# Edits to a minibinder against a Chloroflexota cupin

The target was a cupin type-1 domain-containing protein from a Chloroflexota bacterium.

Target sequence: MTRPVRHQTVEETWYVLNGTGKIWRCPPNTEPALVPATNVSPGDSVVIPTGWIFQFQAGPKGPLQFLCYTTPPWPGDGEAVLVEVGGLGEATV

Starting binder sequence: EVEVVEIEEEEVEELDKLVKKAIKIAKKILKKKFKSKKVKIKYAKKGNYILLILKSSKIKVSMQVFFDDDASDNMEKMYKYRDELSKLLQ

All structures and binding effects described here were predicted, and none was measured.

## 1. Candidate D68E

D68E scored level with the starting design, which remained the template. In this binder loop, aspartate had grazed target A58 and P63. The longer glutamate rested against A58, with no evident benefit.

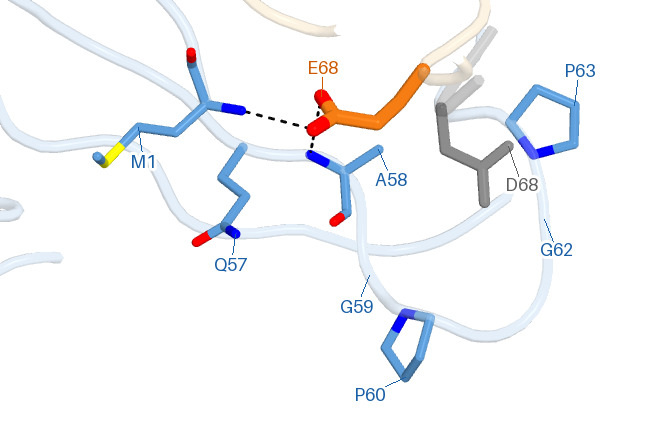
D68E near target A58 and P63, with the old side chain gray, the new one orange and target residues blue. Only one of the repeated predictions is pictured each time, with dashes for its possible hydrogen bonds; some don't hold up in repeat predictions, and the text doesn't count them.

## 2. Candidate F67S, M75Q, D83S

F67S, M75Q and D83S brought a predicted gain and were carried forward. In helix 3, Q75 gave up methionine's contact with target V5, kept T2 and R3, and hydrogen-bonded to the R3 backbone. S83 preserved a hydrogen bond to target W74 and added one to D77, plausibly relieving repulsion between two aspartates. Loop position 67 remained peripheral. No edit could be credited individually.

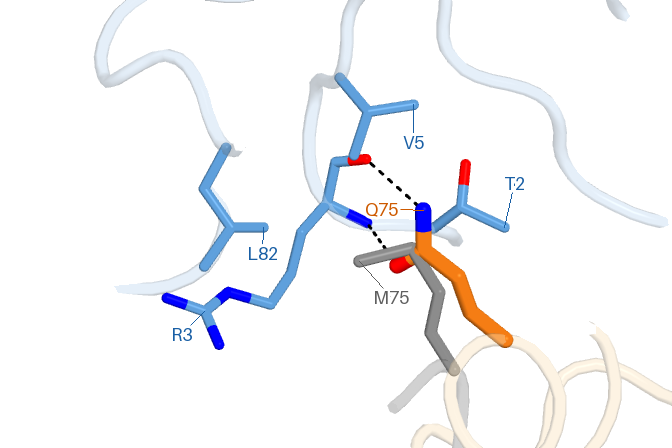
M75Q beside target T2, R3 and V5.

## 3. Candidate F66W, M78E, Y79N

F66W, M78E and Y79N scored far below the template. The loop tryptophan still met target F66, but in helix 3, E78 only brushed target F56, where methionine had nestled. N79 lost tyrosine's hydrogen bond to target H7 and most of its packing. A charge beside an aromatic surface may have added to the cost of these thinner contacts.

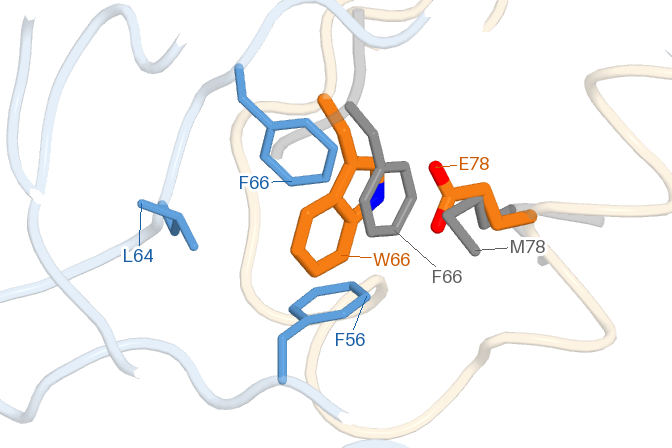
F66W and M78E with target F56, L64 and F66.

## 4. Candidate R82H

R82H produced a predicted loss. Histidine in helix 3 still lay against target W74, but arginine's salt bridge to target E12 disappeared. Being shorter and mostly uncharged, histidine was probably a poor partner for that carboxylate.

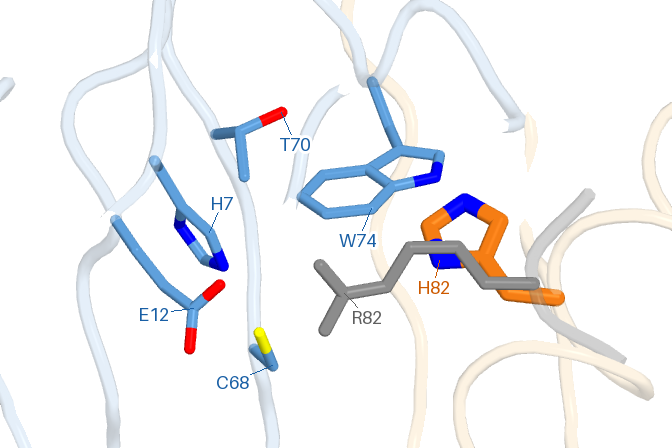
R82H with target E12 and W74.

## 5. Candidate A22I, D70V

A22I and D70V caused a large predicted loss, and the binder could not be placed reliably. A22 in helix 2 had sat at the edge of target L17 and L67, while loop residue D70 had no consistent partner. Isoleucine may have crowded the helix, though neither edit was tested alone.

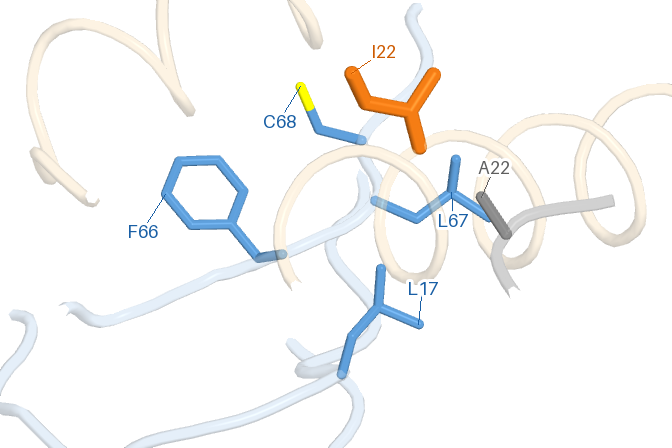
A22I overlaid on the earlier pose, near target L17 and L67.

## 6. Candidate A22F, I25Q, S67Y

A22F, I25Q and S67Y scored below the template. In helix 2, F22 reached target L17, but Q25 retained only L17 from isoleucine's patch of Y15, L17 and L67. Binder Y67 stayed marginal. The binder moved, and its K21 lost a hydrogen bond to the target L17 backbone. Added bulk at 22 or polarity at 25 could have been responsible.

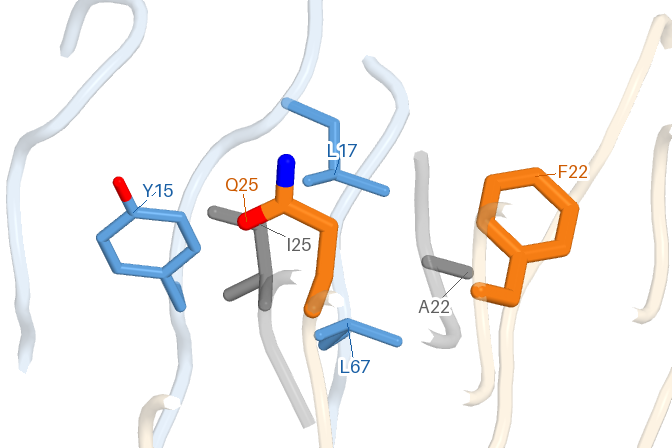
I25Q and A22F facing target Y15, L17 and L67.

## 7. Candidate Q64E

Q64E left the score essentially unchanged and was not kept. In strand 4, glutamine had skimmed target F66 and C68, whereas glutamate formed a main-chain hydrogen bond with C68. Such a bond requires no particular side chain.

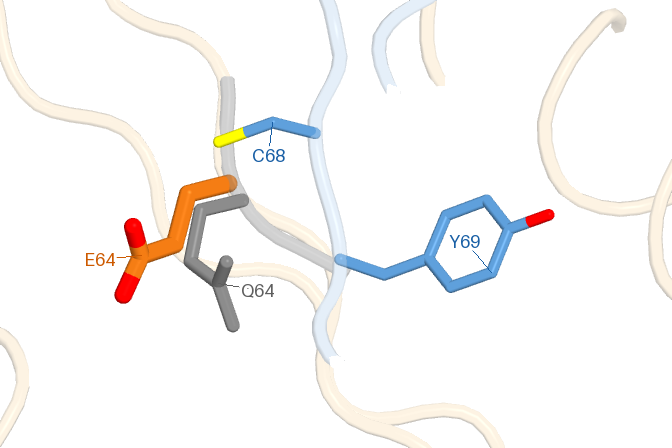
Q64E beside target C68 and Y69.

## 8. Candidate I25Y, S67D, D69Y

With I25Y, S67D and D69Y came a predicted loss. Y25 kept target Y15 and L67 but left L17, and binder K21 again lost its hydrogen bond. In the binder loop, D67 touched the target only lightly, while the previously unengaged position 69 now covered target A58, G62 and P63. Tyrosine may have fitted poorly at 25, but the contacts did not settle the cause.

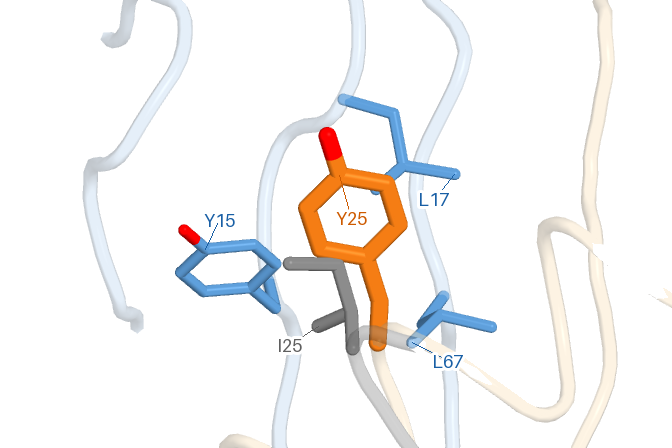
I25Y with target Y15, L17 and L67.

## 9. Candidate S67F, D68S, Q75P

S67F, D68S and Q75P fell below the template. The binder repositioned, with its F67 meeting target L17 and its I25 leaving that residue. Hydrogen bonds to the target backbone were lost from position 68 (to A58) and position 75 (to R3). Proline, which lacks a hydrogen-bond donor, may also have strained helix 3.

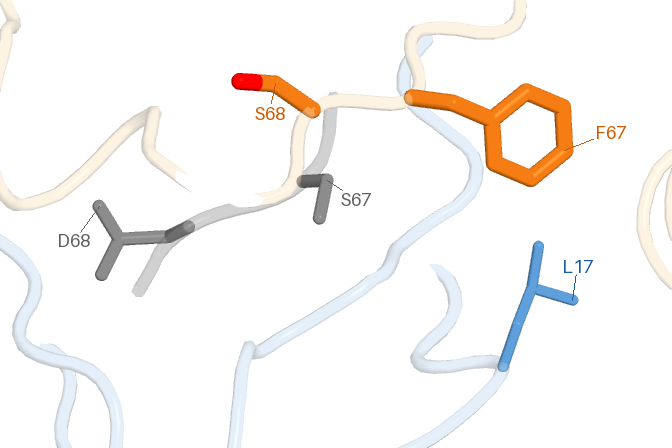
D68S and S67F near target L17, with the old binder overlaid on the new pose.

## 10. Candidate I25N

I25N alone gave a predicted loss. Asparagine still contacted target Y15 and L67 but not L17. Binder K21 lost its hydrogen bond, while A22 and A26 gained contacts with target L67 and Y69, respectively. This largely nonpolar patch probably suited isoleucine better than an amide, which is costly to remove from water.

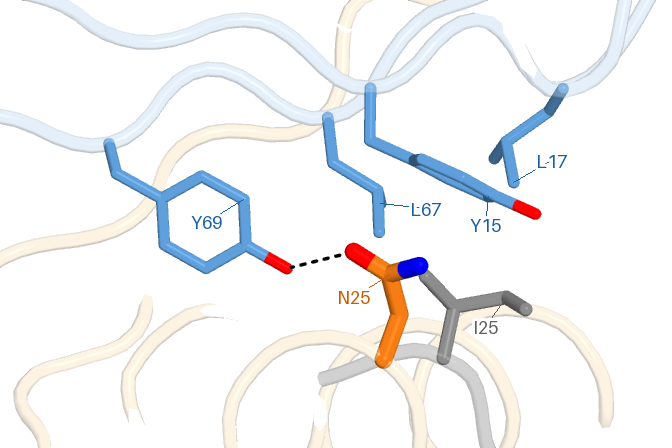
I25N among target Y15, L17, L67 and Y69.

## 11. Candidate L52Q, Q75W, R82D

L52Q, Q75W and R82D scored far below the template and yielded no dependable binding arrangement. The edits removed a strand 3 leucine bordering target L67, the glutamine bonded to target R3, and the arginine paired with target E12. Aspartate would be expected to repel E12, although its share of the loss was unknown.

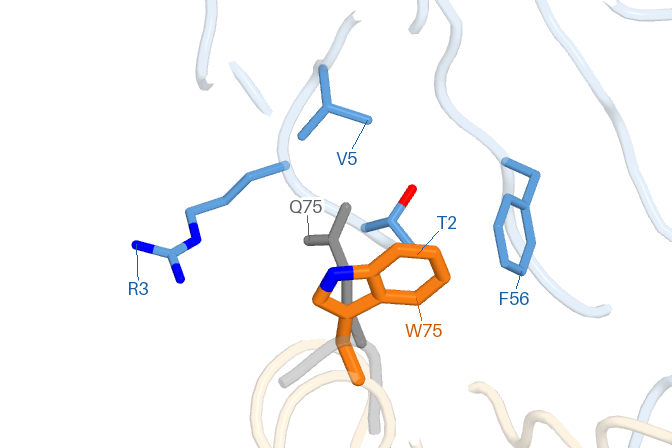
Q75W with target T2, R3, V5 and F56.

## 12. Candidate S62L, D68V, Y79K

S62L, D68V and Y79K matched the template and were not retained. L62 in strand 4 made only glancing contacts. V68 traded aspartate's bond to target A58 for packing against F56 and a main-chain bond with L64. K79 lost tyrosine's contacts with target H7 and W74. Either these effects offset one another, or the tyrosine mattered less than its contacts suggested.

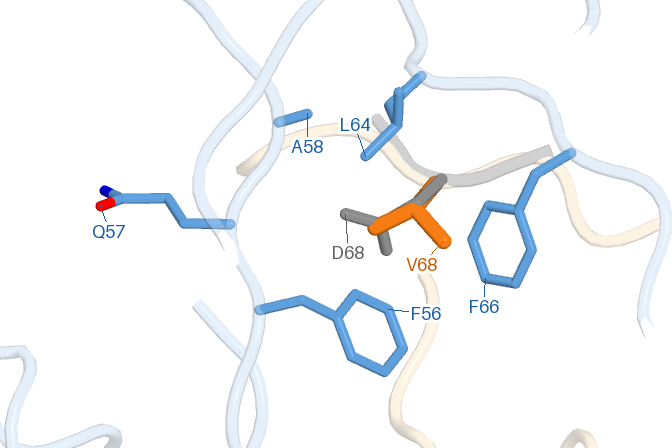
D68V near target F56, A58 and L64.

## 13. Candidate M63V

M63V scored above the template and replaced it. Methionine in strand 4 had contacted target L67, and valine engaged both L67 and Y69. As the binder resettled, its A22 and I25 also met Y69, while I25 left target L17 and K21 lost its hydrogen bond there, which was evidently dispensable. Compact, β-branched valine likely suited the strand and let helix 2 approach Y69.

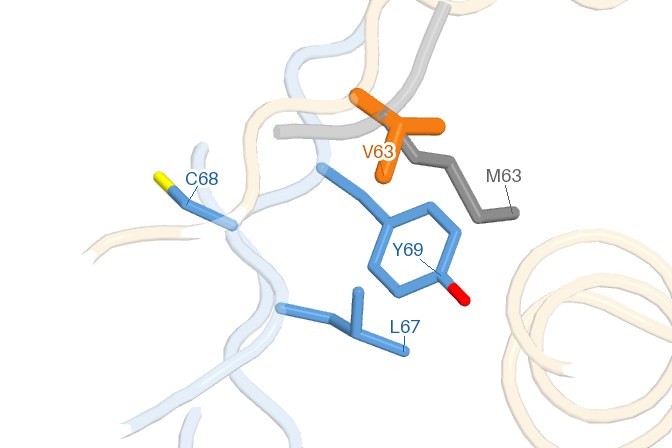
M63V beside target L67, C68 and Y69.

## 14. Candidate V63K, S67T

V63K and S67T led to a predicted loss. Lysine gave up valine's contacts with target L67 and Y69, while loop position 67 stayed marginal. Binder A26, V61 and S62 lost interactions with target Y69, T71 and T70, respectively. A charge at this hydrophobic site was the likelier cause.

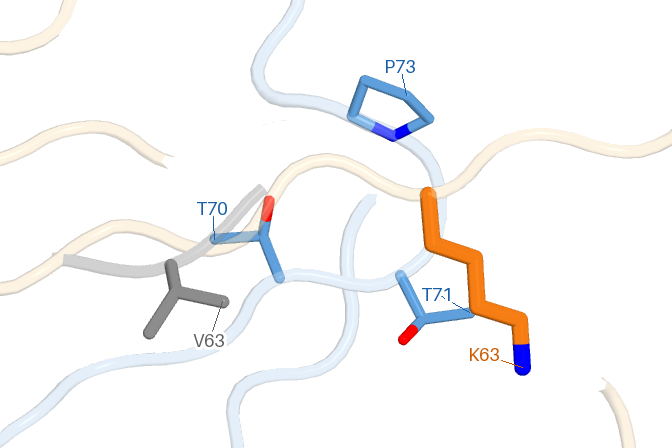
V63K near target T70, T71 and P73, with the old binder overlaid on the new pose.

## 15. Candidate V61E

V61E scored below the template. Valine in strand 4 had lain against target Y69 and T71, whereas glutamate only grazed T71. Binder K60 and S62 lost contacts with target P73 and W74, respectively, suggesting that a nonpolar side chain at 61 helped seat the strand.

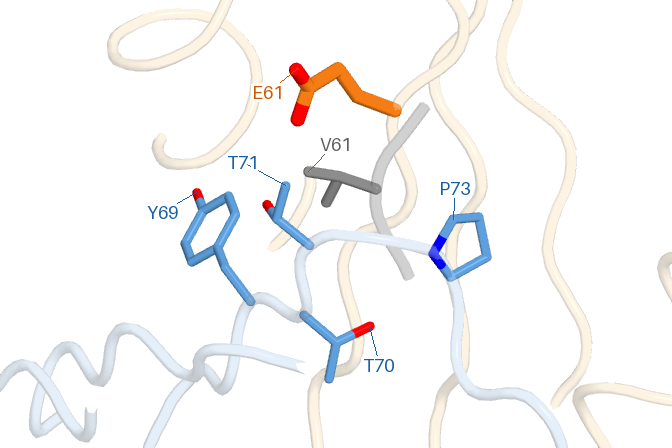
V61E with target Y69, T71 and P73.

## 16. Candidate A26G

A26G made no appreciable difference, and alanine was kept. Glycine in helix 2 lost the packing against target Y69 but preserved the backbone hydrogen bond to it, so the methyl group appeared to contribute little.

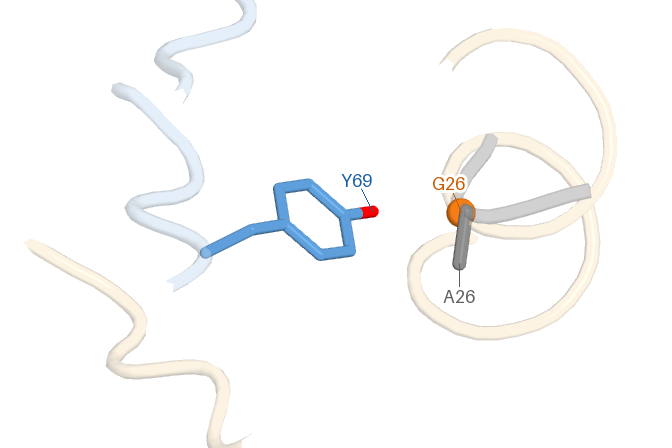
A26G beside target Y69.

## 17. Candidate I7V, F66P

I7V and F66P delivered a predicted gain and formed the new template. Position 7 in strand 1 had no consistent target contact before or after. Loop residue P66 surrendered a main-chain hydrogen bond with target F66 but fitted against target L17, Q65, F66 and L67. Binder D70 reached target P63, and S72 paired with the backbone of target M1 and T2. Proline may have organized the loop, although it was not tested alone.

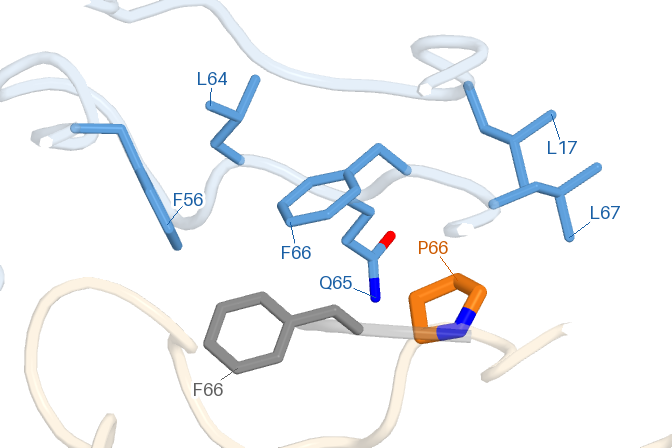
F66P among target L17, Q65, F66 and L67.

## 18. Candidate A22L, V61T, S62D

A22L, V61T and S62D resulted in a large predicted loss. L22 lost alanine's contacts with target L67 and Y69, and binder I25 and A26 also left Y69. T61 met target Y69 instead of T71. D62 lost serine's hydrogen bonds to target T70 and W74 and its contact with P73. Crowding at 22 and a charge at 62 were both plausible causes.

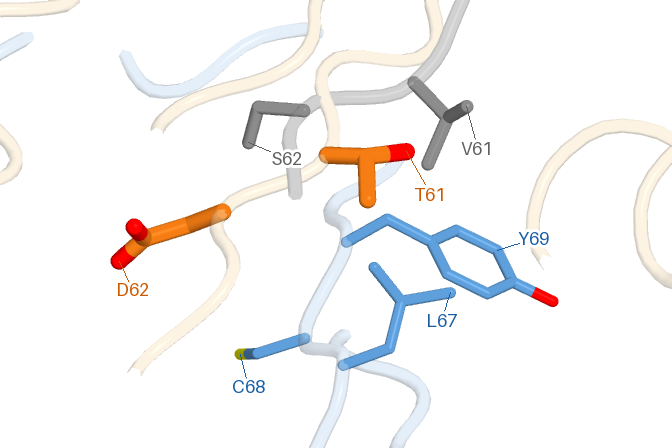
S62D and V61T near target L67, C68 and Y69, with the old binder overlaid on the new pose.

## The final design and the target's preferences

Candidate 17 was the best design, carrying I7V, M63V, F66P, F67S, M75Q and D83S. It scored far above the start, with a confidently predicted interface.

Final binder sequence: EVEVVEVEEEEVEELDKLVKKAIKIAKKILKKKFKSKKVKIKYAKKGNYILLILKSSKIKVSVQVPSDDDASDNQEKMYKYRSELSKLLQ

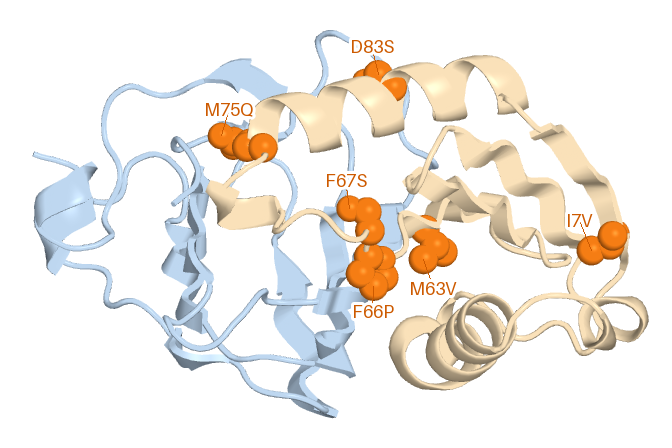
The final complex, with the target pale blue, the binder pale orange and side chains differing from the start as orange spheres.

The predictions favored compact nonpolar side chains against target Y15, L17, L67, Y69 and T71: binder I25, V61 and V63, supported by single edits, and probably P66. Small residues appeared to suit binder positions 22 and 62, the latter a serine bonded to target T70 and W74. Along helix 3, the predictions favored a long, positive R82 opposite target E12. Less directly, they supported Q75 at the target R3 backbone and an uncharged S83 beside target D77. Binder Y79 covered target H7 and W74, but was not shown to be essential.

The predictions argued against polar or charged replacements at binder positions 25, 61 and 63, and against removing the salt bridge at 82. Every candidate that enlarged A22 also scored lower, though always in combination with other edits.